A phenylalanine in a loop of the target, an Rrf2 family transcriptional regulator from a Rhodothermales bacterium, met side chains from both helices of the starting design, a 65-residue minibinder. All structures and binding effects described here were computed, and none was measured.

Target sequence: MFSKTFQYGLKASVLLALRPEGEYVKVREMSEQLHIPKSVLAKTLQVLGSAGVIDTLRGPSGGCRWNTASDGLSLVDLAQILEGDFQFQGCLLGLTDCGPEDNCILPEFSPARLQSAMQAVSLRDVAEQCRGRSDYNQTKDS

Starting binder, the first baseline: ESELDKIEKFLEEIFDKLFEKLKELSEQADEDQKFIYEVIYLILKKMRQFFRERIKKLKEKEKNQ

Backbone model:
Amino acid sequence: MFSKTFQYGLKASVLLALRPEGEYVKVREMSEQLHIPKSVLAKTLQVLGSAGVIDTLRGPSGGCRWNTASDGLSLVDLAQILEGDFQFQGCLLGLTDCGPEDNCILPEFSPARLQSAMQAVSLRDVAEQCRGRSDYNQTKDS
Amino acid sequence: ESELDKIEKFLEEIFDKLFEKLKELSEQADEDQKFIYEVIYLILKKMRQFFRERIKKLKEKEKNQ
């Protein structure tokens, strides 16, 4: 399952990536929309800003905005920025009650294959997946 | 059925079960958790694509021999 730090950074990135290009969003507004405490979110946004994933601007017309150069960053890139390395722990589906048999059913999904798949998923891919559809029953996505 | 056809069927059945489970989890999840399941869906979809591409290449190689 993904760490909370990764989840917060990914949610913040998706929120900003879906805003009109160039639009700054206040940290308070992001905190309210994402239901992430402002202090925790501010730390995450500082890391993203320092890495150039987002732009930050101080002052009454400032906030955070998406840097379109970050569209091509992968999930692995984001994890490295936020936590220094990527380690996926436990069940991919987050089922703590899944026995080793369920994880053994997935040995073809080795850590290397999982990492390769995550490297092939961009932050823009995640943003577009979330924009118009929450129903992933459909296997066809744009 | 060739050995590659059997492997392909097995992998597709595994992915079908995973997608069905993911759908079940998402239907019971709040919006925060649904977001995470969308991310997992994208990862699994990419893995399925990787396996399909590899099997296609192996079948082409086997046919050309």

The first variant paired F35V with Y37D in helix 2. Binder F35 lay among target L10, K11, V14, V126 and C130, while Y37 had no steady partner. The pair was predicted to bind worse. Valine no longer reached target K11 or V126, and binder D32 lost its salt bridge to K11. The smaller side chain probably underfilled the pocket, though Y37D may have contributed.

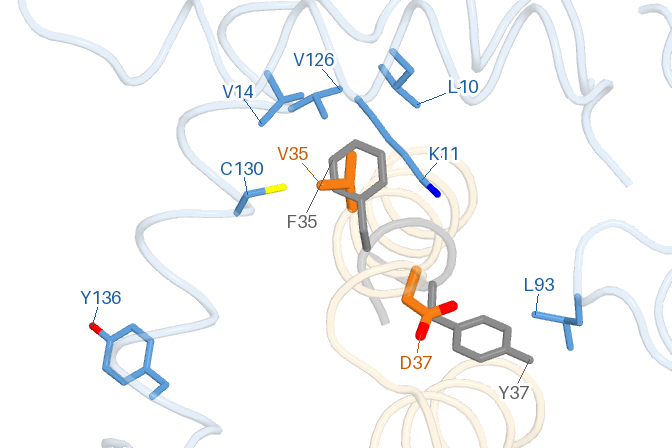
F35V and Y37D with target L10, K11, V14, V126 and C130; old side chains are gray, new ones orange and target residues blue. Dashes in these pictures mark polar contacts in a single prediction; the description keeps to bonds found in a majority of the models.

I36K, Y37W and V39T came next. Binder I36 had touched target M1, F2 and Q7, and V39 target F2 and L10. The substitutions were expected to reduce affinity greatly, and the binder could not be placed reliably. Charged and polar groups may suit this mostly nonpolar patch poorly.

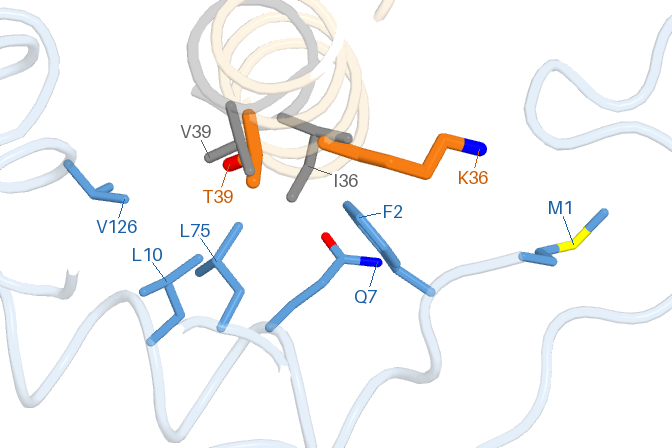
V39T and I36K beside target M1, F2, Q7 and L10.

F35Y revisited the pocket at target V14, together with M47P, where the methionine had met target F109, L114 and A117. This variant was a far poorer predicted binder, with no dependable bound structure. Proline likely disrupted helix 2, and the tyrosine could not be judged separately.

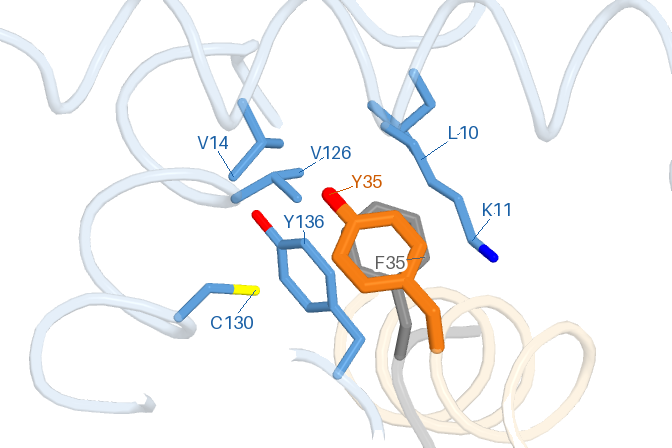
F35Y among target L10, K11, V14, V126 and C130.

L42Y replaced a helix 2 leucine resting against target V121, V126 and Q129. It was predicted to impair binding. Tyrosine touched target D125 instead of V126, binder F35 also lost V126, and binder I36 and V39 lost target F2. The ring was probably too bulky, lifting its neighbors off the surface.

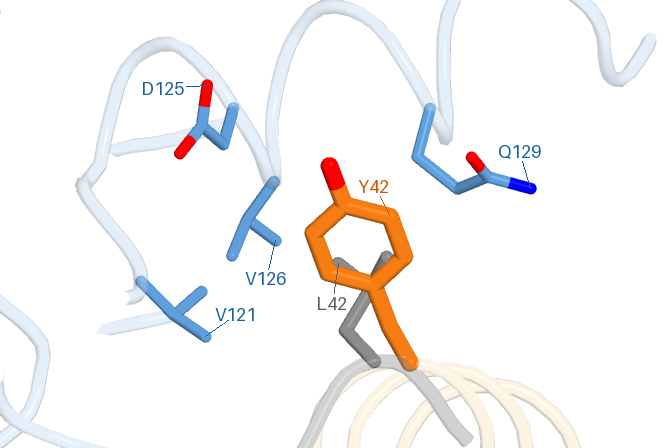
L42Y with target V121, D125, V126 and Q129.

E31G and E38M removed two acids from helix 2. Binder E31 had no lasting contact, whereas E38 hydrogen-bonded to target Q129 and lay against Y136. The variant was predicted to bind better and became the baseline. Methionine met target V126 and Q129, and glycine grazed target D135 and Q138. A nonpolar chain may fit beside V126 better than a carboxylate that must shed water, but neither substitution was tried alone.

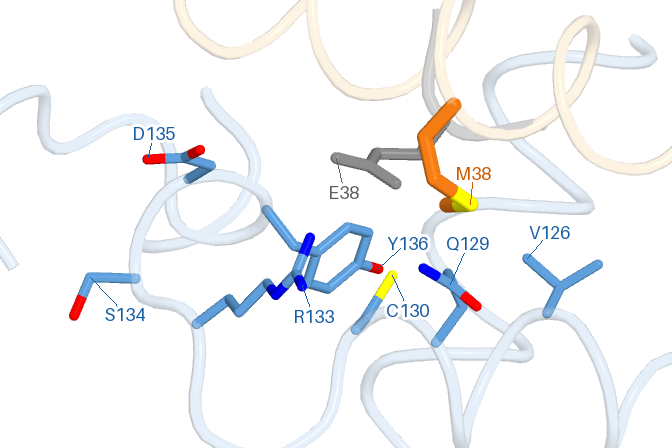
E38M near target V126, Q129, C130 and Y136.

Farther along helix 2, F50Q exchanged a ring that covered target S116, A117 and A120. The substitution was expected to enhance affinity and was carried forward. Glutamine hydrogen-bonded to the side chain and backbone of target S116, and binder R54 gained a salt bridge to target E108. The amide apparently satisfied polar groups that the ring could only cover.

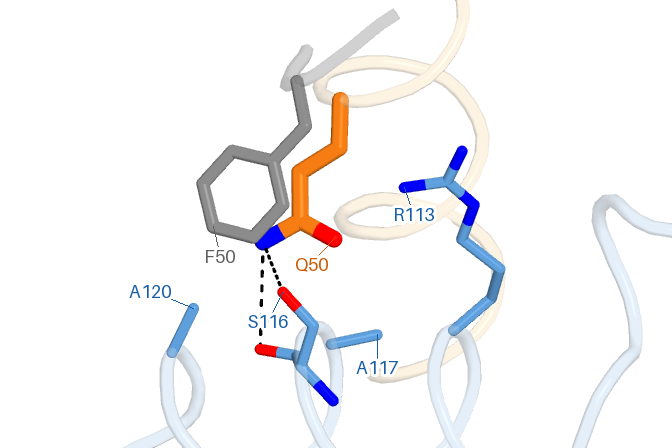
F50Q facing target R113, S116, A117 and A120.

F15Y, G31T and K46L spanned both helices. Binder F15 had leaned on target F109, G31 had made a backbone hydrogen bond with target Q138, and K46 had run along target A117, A120 and V121. Together they were predicted to impair binding severely. Tyrosine added a hydrogen bond to target E108, but threonine lost the Q138 bond and leucine missed V121. Glycine's flexibility or lysine's reach may have mattered.

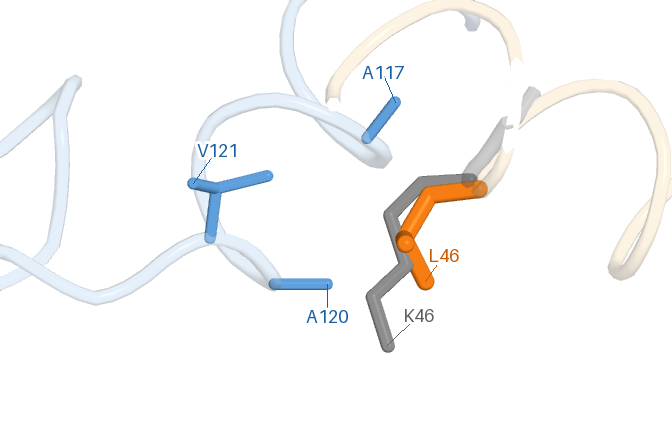
K46L alongside target A117, A120 and V121.

M38I, V39F and K46Y altered residues that faced, respectively, target V126, Q129 and Y136, target F2 and L10, and the target stretch around A120. The variant was predicted to bind far worse. No trustworthy complex emerged, so crowding by the new rings was only a possible explanation.

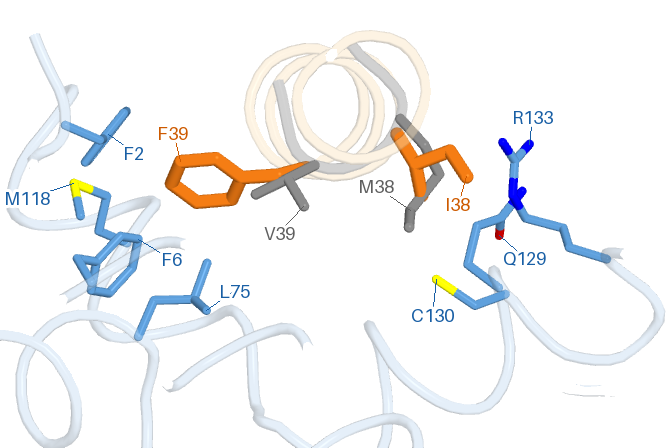
V39F and M38I with target F2, L75, M118 and Q129.

In the binder's connecting loop, D30E lengthened an acid that brushed target Q138, T139 and K140. Predicted binding was essentially unchanged, and the baseline stood. Glutamate found no regular partner, and binder M38 lost target V126. Keeping the charge at so peripheral a position probably changed little.

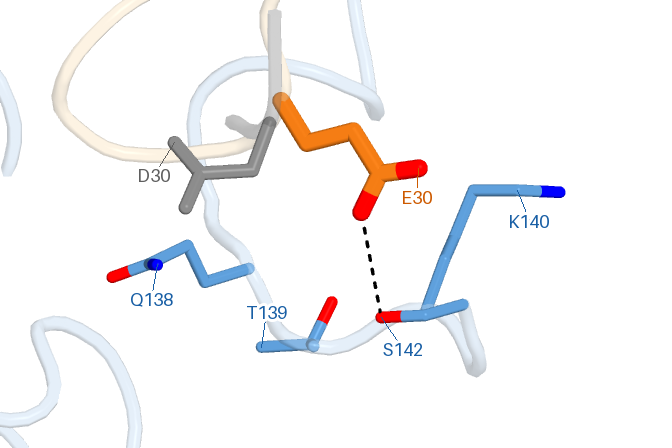
D30E near target Q138, T139 and K140.

M38F, L44E and Q50H changed the methionine beside target V126, a leucine against target L92 and the glutamine bonded to target S116. A large reduction in affinity was expected, and the binder's placement was uncertain. A charge next to L92 could have been costly, as could the other two substitutions.

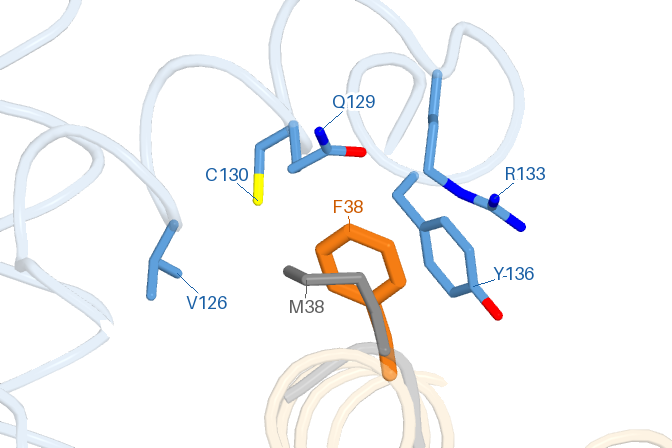
M38F amid target V126, Q129, C130 and Y136.

K34H and I40T were combined in helix 2, where K34 had lain against target D135 and Y136, and I40 against target F2, L92 and L93. The result was a much poorer predicted binder. Histidine only skimmed target R133 and N137, threonine kept just L92, and binder F35 and M38 lost target V126. The start of the helix may have sat less snugly, although neither substitution could be singled out.

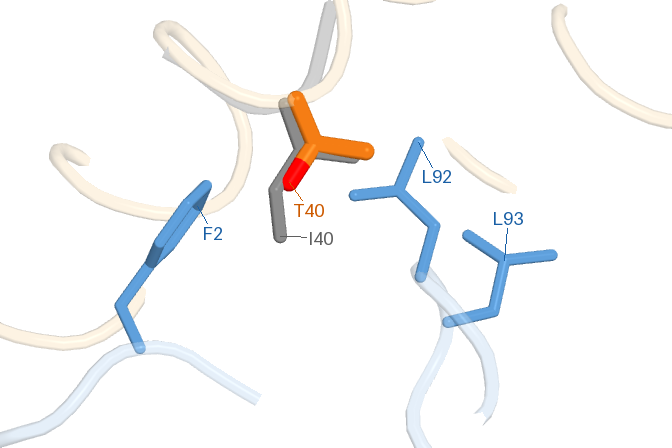
I40T with target F2, L92 and L93.

Q50Y replaced the binder glutamine hydrogen-bonded to target S116. It was predicted to bind worse. Tyrosine bonded to target R113 instead, and binder R54 lost its salt bridge to target E108. As with the original phenylalanine, a ring seemed less suited to this polar network than an amide.

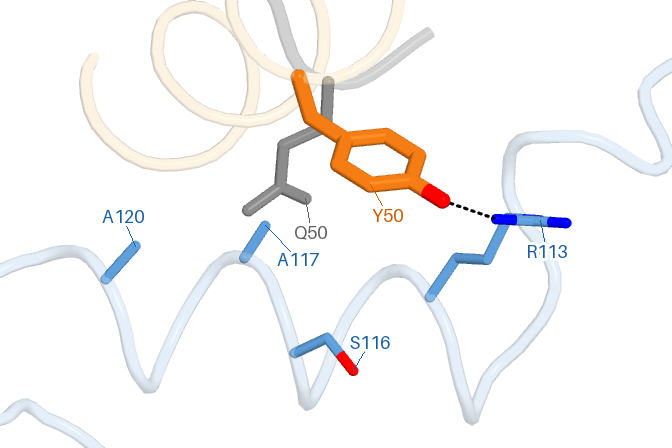
Q50Y opposite target R113, S116 and A117.

F10N in helix 1 accompanied K46P in helix 2. Binder F10 had touched target I105, and K46 target A117, A120 and V121. The pair was expected to reduce affinity sharply. Neither new residue held a contact, and binder I14 lost target L106 and F109. Helix distortion by proline and lost nonpolar surface were both plausible causes.

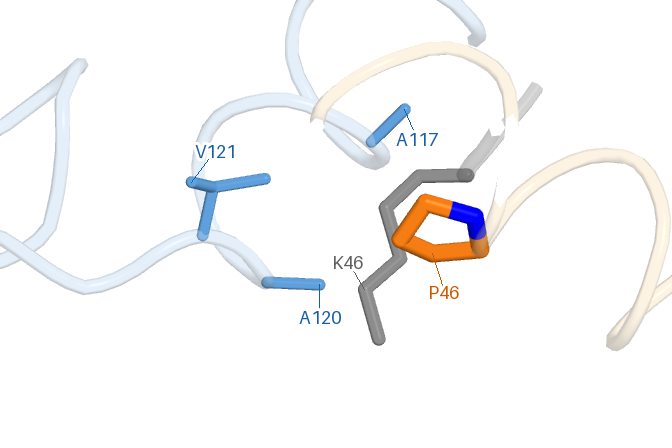
K46P next to target A117, A120 and V121.

F15H swapped the helix 1 ring that rested on target F109. The variant was predicted to bind about as well as the baseline and was not kept. Histidine preserved the contact, suggesting that a smaller, more polar ring could do the same job.

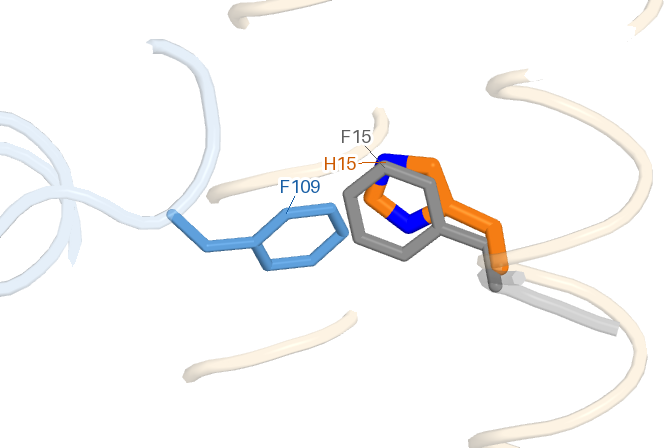
F15H beside target F109.

I40R and K46I changed the isoleucine among target F2, L92 and L93 and the lysine along target A117, A120 and V121. They were predicted to impair binding. Arginine lay against L92 and hydrogen-bonded to its backbone but gave up F2 and L93, while the new isoleucine reached only A117. The added bond apparently did not repay the losses.

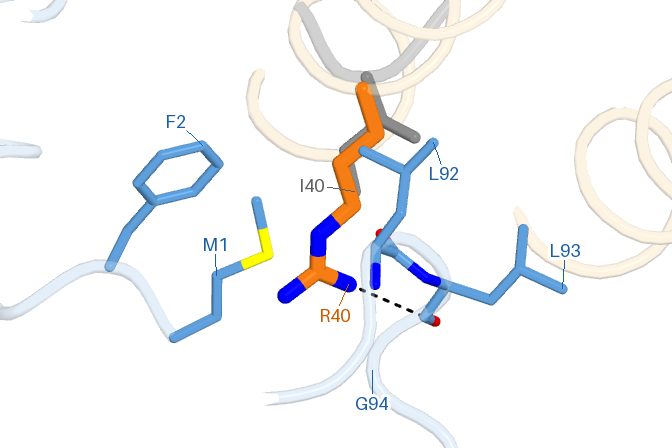
I40R with target M1, F2, L92 and L93.

Q50L and R54K acted late in helix 2, where Q50 bonded to target S116, and R54 paired with target E108 while lying against R113. This variant was predicted to bind much worse. Leucine had no stable contact, and lysine lost the salt bridge but stayed near the positive R113. Losing the polar links while retaining that repulsion likely explained the drop.

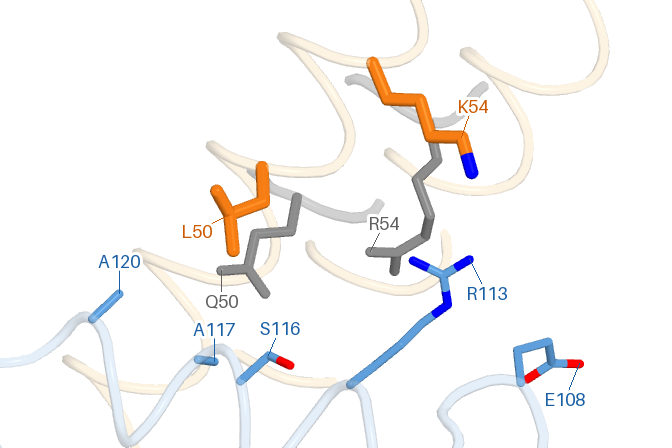
Q50L and R54K facing target E108, R113 and S116.

I7H and L18R in helix 1 were joined with I40T. Binder I7 had no steady partner, L18 touched target L95 and F109, and I40 touched target F2, L92 and L93. The combination was predicted to improve binding and became the baseline. Arginine lay along target L93 and F109 and hydrogen-bonded to the backbone of target D102. Histidine made no lasting contact, and threonine again kept only L92. Arginine's nonpolar stem and polar tip offered a plausible reason, but no variant isolated it. The result also hinted that K34H had been the costly partner of I40T earlier.

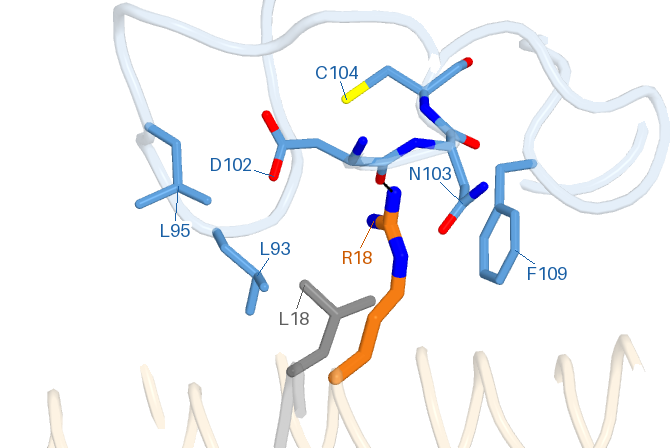
L18R among target L93, L95, D102 and F109.

That variant was the best overall and a far better predicted binder than the start, carrying I7H, L18R, E31G, E38M, I40T and F50Q.

Final binder: ESELDKHEKFLEEIFDKRFEKLKELSEQADGDQKFIYMVTYLILKKMRQQFRERIKKLKEKEKNQ

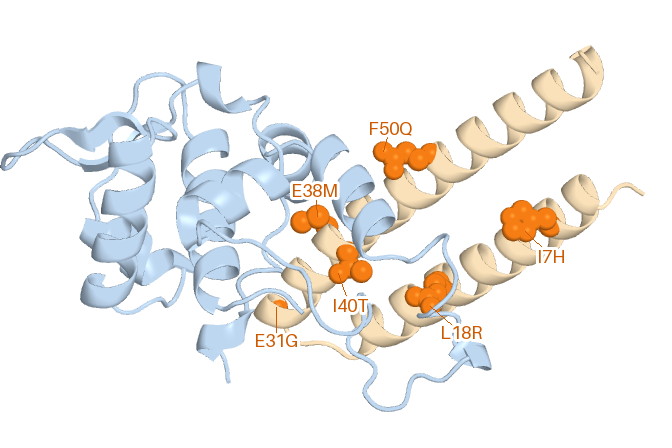
The final complex, with the target pale blue, the binder pale orange and side chains that differ from the start as orange spheres.

The predictions favored a closely fitted nonpolar face on binder helix 2: a large ring at 35 for the pocket around target V14 and C130, aliphatic residues at 36 and 39 against target F2, and leucine rather than tyrosine at 42. Binder I43 and M47 extended this face, though neither was varied alone. Methionine at 38 was favored jointly with glycine at 31. Helix 1 covered target F109, with phenylalanine or histidine at 15 and, in the best combination, arginine at 18.

At the edge, the predictions favored specific polar partners, namely glutamine at 50 for target S116 and arginine at 54 for target E108. They argued against rings at 42 or 50. With less certainty, since these came in combinations, they also argued against proline within helix 2, charges at 36 or 44, and replacing the long lysines at 34 and 46.